Designing a minibinder against a Xanthomonas oryzae histidine kinase

The surface we are covering is mostly helical, a long strip of hydrophobic side chains bordered by charged and polar ones. It belongs to a histidine kinase from Xanthomonas oryzae, and our sequence may be just one domain of that protein.

Here is the target: MPTLEHNERARGAFMSDISHALRTPLAVLRAELDALQDSIRPMTPNSLGSLHQQVGQLGQLIEDLYDVSLTDVGAHRSIWR

And here is our starting binder, 81 residues long: SVEEAFERVERKFDEIRRAEPRSGEEAIAALESIREPMEELGREIERAGGDPEAYPRYISFQVDILAWYVDAMERLAEAAQ

Modelled complex:
Amino acid sequence: MPTLEHNERARGAFMSDISHALRTPLAVLRAELDALQDSIRPMTPNSLGSLHQQVGQLGQLIEDLYDVSLTDVGAHRSIWR
Amino acid sequence: SVEEAFERVERKFDEIRRAEPRSGEEAIAALESIREPMEELGREIERAGGDPEAYPRYISFQVDILAWYVDAMERLAEAAQ
Repeated sequence: MPTLEHNERARGAFMSDISHALRTPLAVLRAELDALQDSIRPMTPNSLGSLHQQVGQLGQLIEDLYDVSLTDVGAHRSIWR
Repeated sequence: SVEEAFERVERKFDEIRRAEPRSGEEAIAALESIREPMEELGREIERAGGDPEAYPRYISFQVDILAWYVDAMERLAEAAQ
């Protein structure tokens, strides 16, 4: 039977793996946004809408993986959507 | 005004970044505390005729908040090991 200490290590390793995997898509989103804000790429409704959709998808994934109830507090609101 | 709403979000996020949560519960509480400022920002953008889903500075805060949360959860997972 796992101990409390074993459960904490397993959760910690899982959280660390998830956090590492999420850094690349976050870095990509930040680079895309920087390019638009610095006028390197033209801002269009399509490019901004695509970024917003990607941010929302990533936010939902993060909430699901970390067991966070952000969606319950503001599911129809703009923080993650 | 839109700029006043941005200033409120920036101040709250600065507080969150400096607080360095010591538990998952504290990290979730920090995210909850920025929900209302972000919702008000979205409402102010709409009142000014904009679309928060296509507003670069709004999307930028969403990305920054997600990145902060992922970093916070990784640090907490490492401290638990």

At the outset, the binder lays its third helix along the strip, with some help from its second. Every structure and outcome here comes from computer prediction, and none is measured. In each round, a script mutates the best design so far and we compare the two.

We begin with I28F/P56Y/L66W, which in terms of predicted binding is a large improvement over the start. On the binder's third helix, P56 sits against target Q37, M43 and L48. Tyrosine there reaches target L33 and L36, keeps M43 and hydrogen bonds to the backbone of L33, something proline cannot do. Binder W66 gives up target W80 but adds V55 and L58, while F28, on the second helix, trades target V68 for Y66. Larger rings plausibly cover this greasy surface better, but the binder also shifts, and we cannot divide the credit. All three mutations are carried forward.

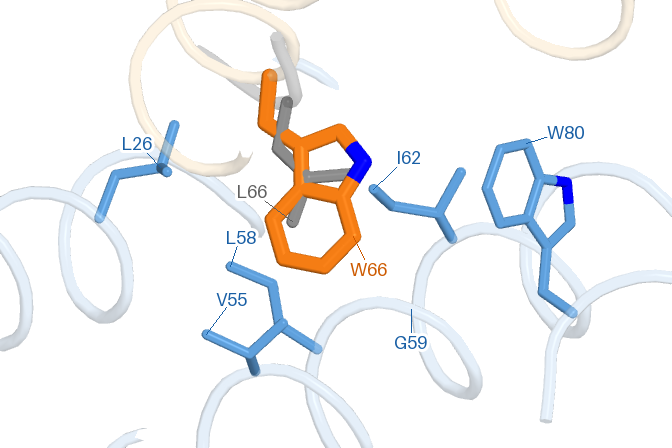
L66W with target L26, V55, L58, G59, I62 and W80; in the close-ups, the old side chain is gray, the new one orange and the target's residues blue. Each close-up shows one of several predicted models, with close polar atoms joined by dashes; only those that persist from model to model count as bonds in the text.

Next, it seems from the prediction that F28Y/L31I/A67L is inconsequential for binding. Binder Y28 meets target Y66 as the phenylalanine does, and position 31 loses only a glancing touch with target I62. Leucine at 67 reaches target L26 and R30, yet the added contact brings no net benefit. We keep the design from round one.

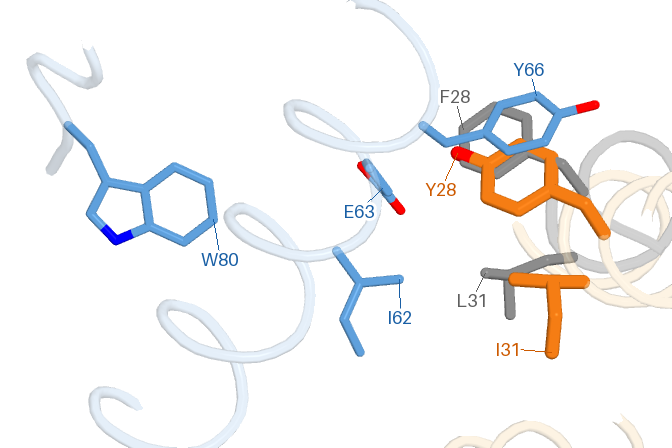
F28Y and L31I with target I62, E63, Y66 and W80.

Assuming the binder acquires P52L/I59L, the complex is predicted to be more stable. Binder P52 touches only target M43, whereas leucine spreads across M43, T44, P45 and L48, where a loop runs into a helix. At binder position 59, leucine keeps target L51 and H52 and exchanges L33 for L48 and V55. Binder Y56 also picks up target L48, so the likely gain is a better-filled hydrophobic cluster. This pair joins the best design so far.

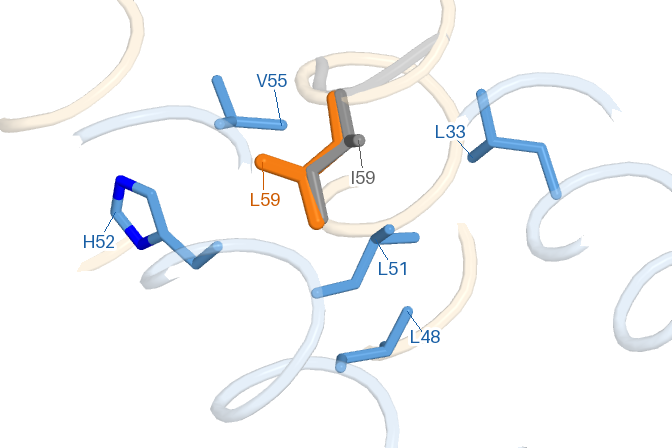
I59L with target L33, L48, L51, H52 and V55.

For variant E3D/E32R, predicted affinity is similar to that of the best design so far. Binder position 3, on the first helix, makes no lasting target contact either way. Binder E32 lies near target E63, and arginine removes that pairing of negative charges without finding a steady partner. The repulsion apparently costs little, and we keep neither mutation.

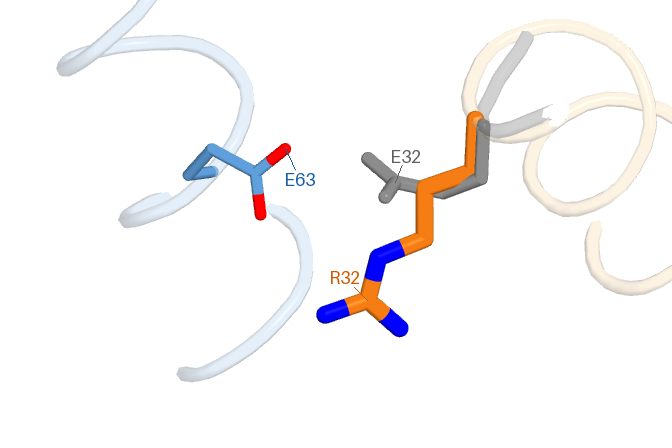
E32R with target E63.

We would expect the L59N/E74N variant to bind far more weakly than the best design so far. The prediction cannot place it on the target with confidence, so we reason from the old contacts alone. Binder L59 nestles among target L48, L51, H52 and V55, a poor setting for a small polar amide, and binder E74 forms a salt bridge with target R23. Either loss could matter, and we drop both mutations.

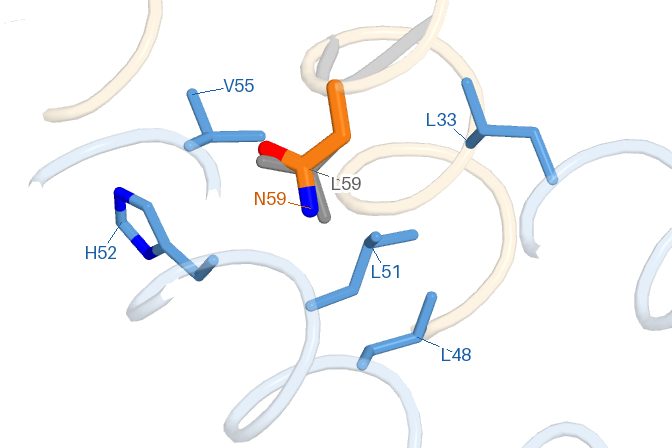
L59N, laid onto the earlier design's pose, with target L33, L48, L51, H52 and V55.

In terms of predicted binding, E25Q/R35H/W66A is neither a gain nor a loss. The binder's E25 and R35 give up salt bridges to target R11 and E63, and alanine at 66 abandons target V55, L58, G59 and I62. How can so much go at no cost? Target W80 now meets binder Q62, I65 and A66, and target I79 meets binder L31 and H35, so the target's tail may compensate. The best design so far stands.

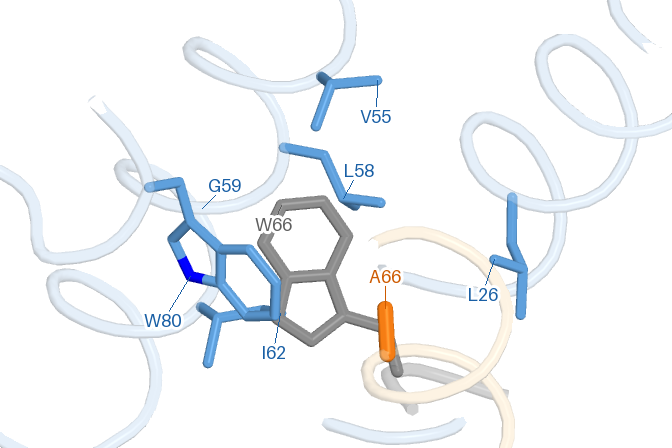
W66A with target L26, V55, L58, G59, I62 and W80.

Y56R/V70I/M73Q, placed in the best design so far, seems by prediction to be unfavorable to binding. Binder R56 stays among the tyrosine's neighbors but loses its hydrogen bonds to target Q37 and the L33 backbone, and puts a charge in a mostly oily spot. Binder I70 adds target I62, while Q73 leaves target M15 and I18 for Y66. Polar replacements at 56 and 73 are both suspects, and we set the variant aside.

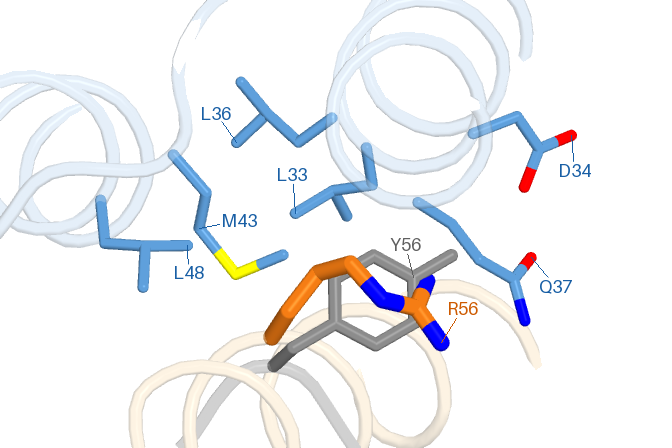
Y56R with target L33, D34, L36, Q37, M43 and L48.

Should the binder acquire L52P/Y56L/W66M, the modelled complex becomes much less stable. Proline at 52 only grazes target M43 and L48, and leucine at 56 loses target L33 along with the tyrosine's hydrogen bonds. Binder M66 retains most of the tryptophan's partners. Since alanine at 66 is tolerated in round six, positions 52 and 56 look the likelier causes. Nothing is kept.

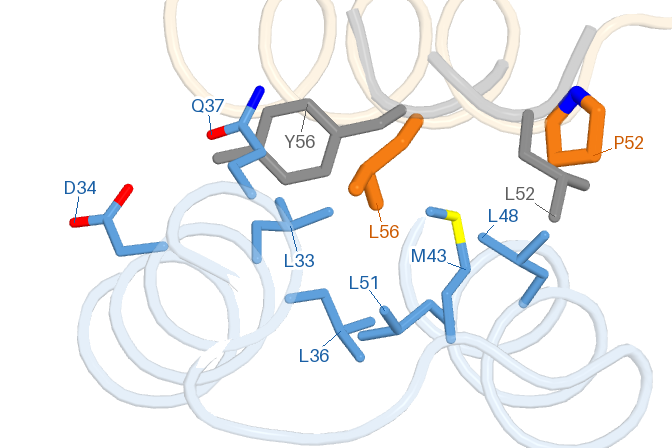
Y56L and L52P with target L33, D34, L36, Q37, M43, L48 and L51.

Variant E53G/Y55F has about the same predicted affinity as the best design so far. Binder E53 only brushes target M43, so glycine has little to lose. Binder F55 still rests against target L48 and H52, though without the tyrosine's hydrogen bond to H52. That hydroxyl appears dispensable, and our design stays as it is.

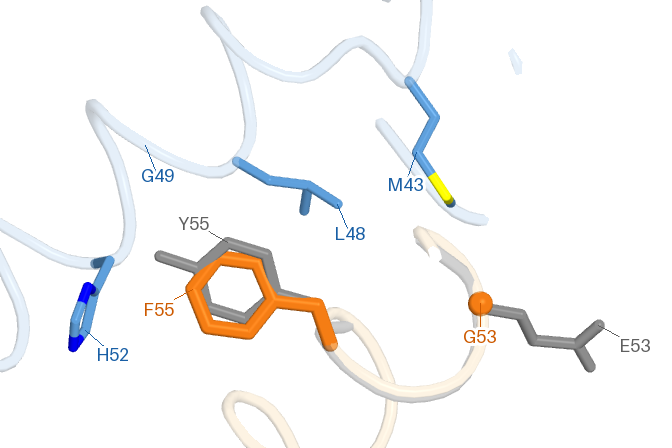
Y55F and E53G with target M43, L48, G49 and H52.

One would expect F28L/D71M/E74F to bind just as tightly as the best design so far. Binder L28 lets go of target Y66, and position 71 has no steady partner before or after. Binder F74 trades the salt bridge with target R23 for contact with S19, and the binder shifts. We keep none of this, but with that bridge apparently expendable, L59N becomes the stronger suspect in round five.

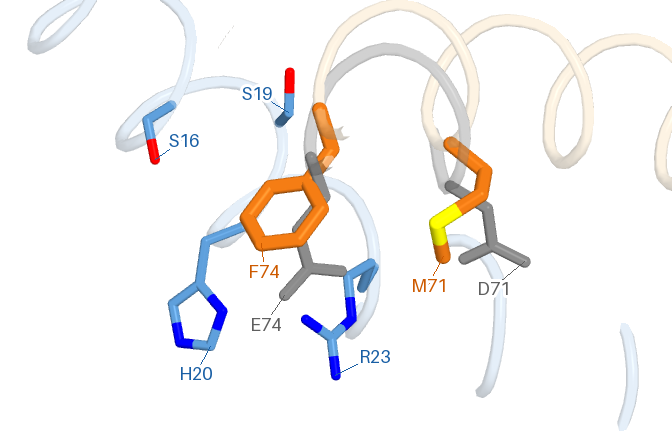
E74F and D71M with target S16, S19, H20 and R23.

In terms of predicted binding, L31F/V63T/L76N is a long step backward. Binder V63 lies against target L29 and L33, and threonine, similar in shape but polar, holds only L33. Binder N76 loses the leucine's contact with target M15, while F31 finds target W80 and the pose moves. Polar groups probably suit these hydrophobic patches poorly, though we cannot single out one mutation. We discard all three.

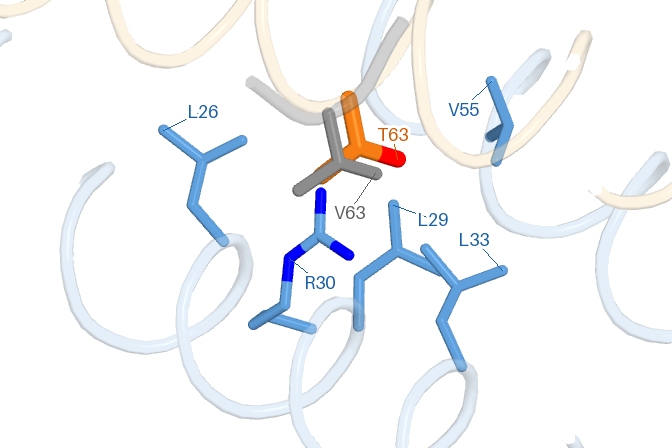
V63T with target L26, L29, R30, L33 and V55.

Going by the prediction, E25I/L52Q appears unfavorable to binding. Binder I25 loses the salt bridge to target R11, which also disappears without net harm in round six. Binder Q52 keeps target L48 but releases M43, T44 and P45, and the binder's Y56 and L59 both slip off L48. That points toward position 52, where leucine may hold the cluster together. The variant is dropped.

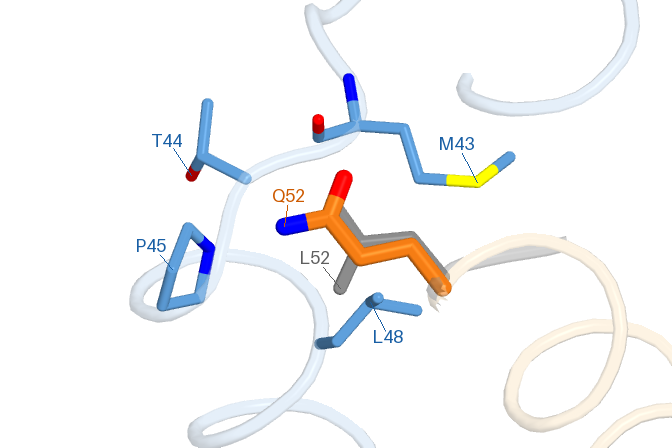
L52Q with target M43, T44, P45 and L48.

If the binder takes on F28N/Q62N, we predict a less stable complex. Binder N28 still touches target Y66 and adds a hydrogen bond to S69. At binder position 62, the shorter asparagine scarcely reaches target V55, which the glutamine rests against. Farther along, binder M73 and L76 lose target M15. These losses may outweigh the new hydrogen bond, and we keep neither mutation.

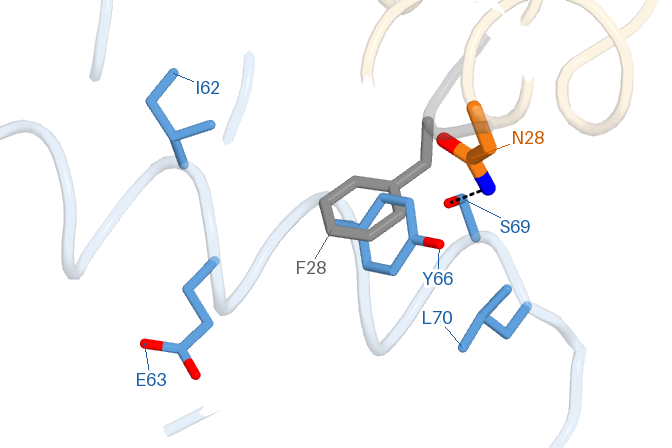
F28N with target I62, E63, Y66, S69 and L70.

For variant F28A/L52A, predicted affinity is far lower than for the best design so far. Binder A28 no longer reaches target Y66, and A52 only skims target M43 and L48. The pose shifts, and binder Y56 and L59 again lose target L48. Because round ten gives up the Y66 contact without penalty, the missing bulk at 52 is the more persuasive explanation. We leave this pair behind.

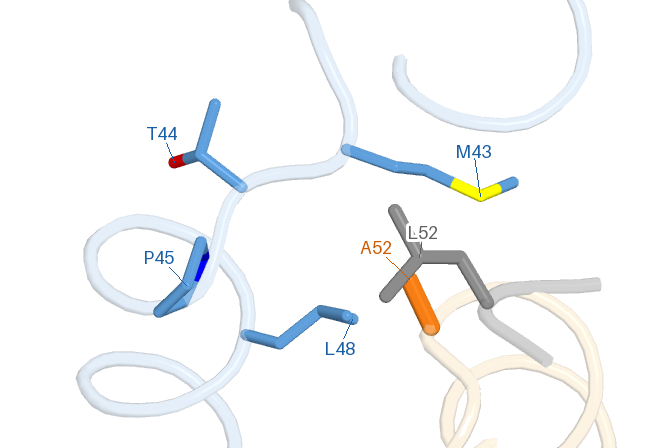
L52A with target M43, T44, P45 and L48.

We would expect the Y56L/D64E variant to bind much more weakly. Binder E64 preserves the aspartate's salt bridge with target R30, so little seems to change there. Binder L56 touches target L36, Q37 and M43, but loses L33, L48 and the tyrosine's hydrogen bonds. Hydrophobic character alone is apparently not enough at 56, and the variant is set aside.

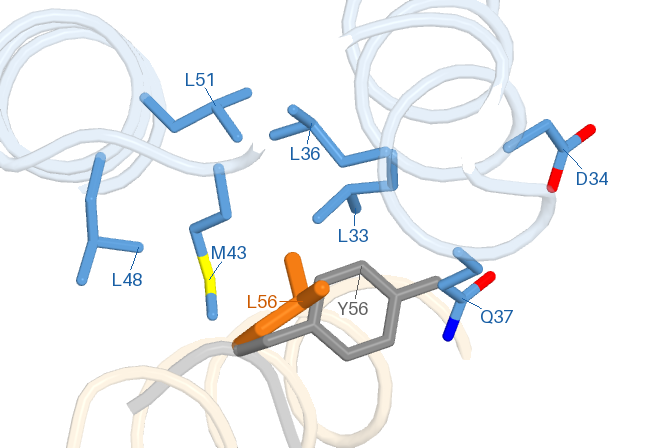
Y56L with target L33, D34, L36, Q37, M43, L48 and L51.

For predicted binding, F28S/L31I/E53D is neither a gain nor a loss. Binder S28 has no lasting target contact, while I31 and D53 only brush target W80 and M43, respectively. The pose shifts, and binder S60 hydrogen bonds to target R30. A ring at 28 therefore looks optional, which strengthens our suspicion of Q62N and L52A in the earlier rounds. Our design is unchanged.

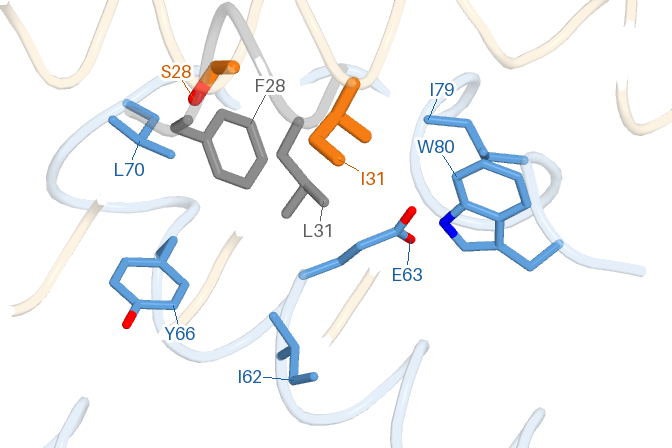
F28S and L31I with target I62, E63, Y66, L70, I79 and W80.

It seems that Y56W/D64S, placed in the best design so far, makes no real difference to predicted binding. Binder W56 covers target L33, L36, Q37, M43 and L48, and keeps the hydrogen bond to the L33 backbone, presumably through its ring NH. The bond to Q37 goes. Binder S64 replaces the salt bridge to target R30 with a hydrogen bond. Both substitutions look acceptable, but neither is carried forward.

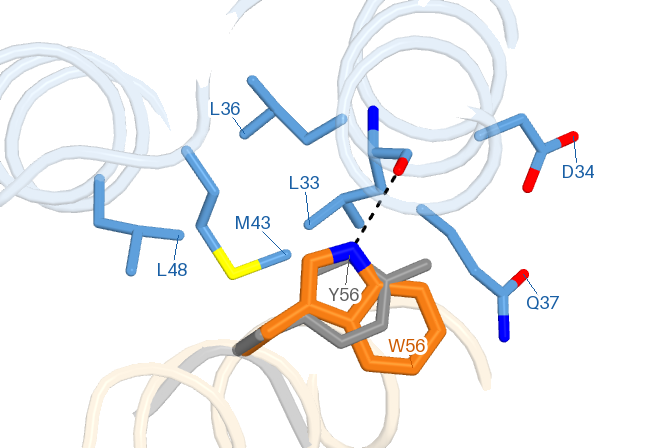
Y56W with target L33, D34, L36, Q37, M43 and L48.

Assuming the binder acquires L52D/Y56V, the complex is predicted to be far less stable. Binder D52 retains only target L48 and brings a charge to a hydrophobic patch. Binder V56 loses target L33 and L48, and its side chain cannot hydrogen bond. Binder Y55 and L59 lose target L48 too, suggesting that the whole cluster loosens. We keep neither mutation.

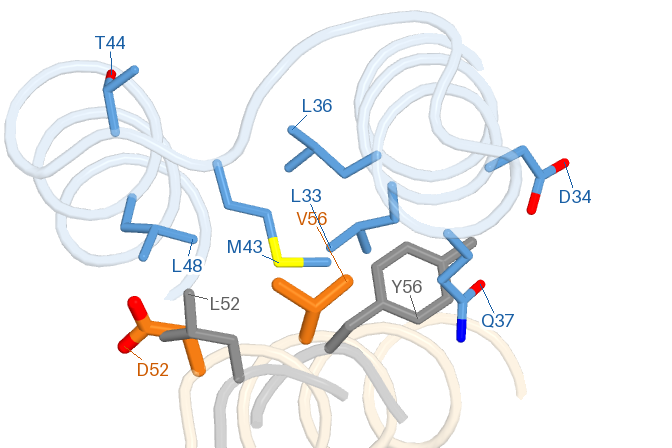
Y56V and L52D with target L33, D34, L36, Q37, M43, T44 and L48.

The best design overall is thus the one from round three, I28F/P52L/P56Y/I59L/L66W. It is predicted to bind far better than the start, and its interface is modelled with confidence.

Here is its sequence: SVEEAFERVERKFDEIRRAEPRSGEEAFAALESIREPMEELGREIERAGGDLEAYYRYLSFQVDIWAWYVDAMERLAEAAQ

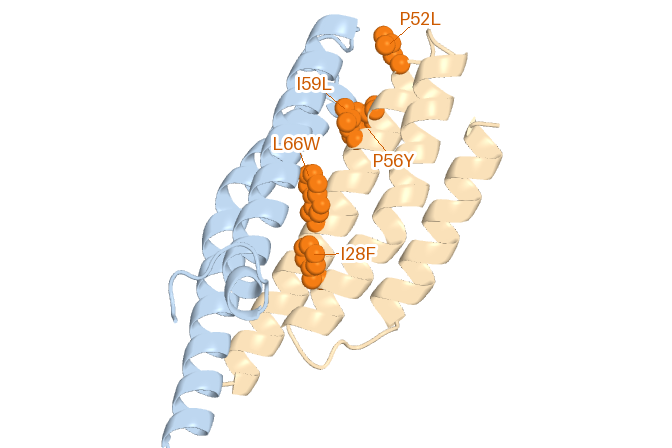
The whole final complex, with the target pale blue, the binder pale orange and side chains that differ from the start as orange spheres.

So what does this target want? Our mutations always come in groups, so each assignment is an inference, but the predictions most clearly favor a hydrophobic cluster on the binder's third helix. They favor leucine at 52, against target M43, T44, P45 and L48, and leucine at 59, against target L48, L51, H52 and V55. At 56 they favor tyrosine or tryptophan, a large ring that covers target L33 and L36 and donates a hydrogen bond to the L33 backbone.

More tentatively, they favor keeping binder Q62 against target V55, binder V63 against target L29 and L33, and binder M73 and L76 against target M15. Binder positions 28 and 66 appear more forgiving, and the salt bridges from binder 25, 35, 64 and 74 can each go without a net predicted loss. What the predictions advise against is a small or polar side chain at 52, a polar one at 59, and an aliphatic or charged replacement for the ring at 56.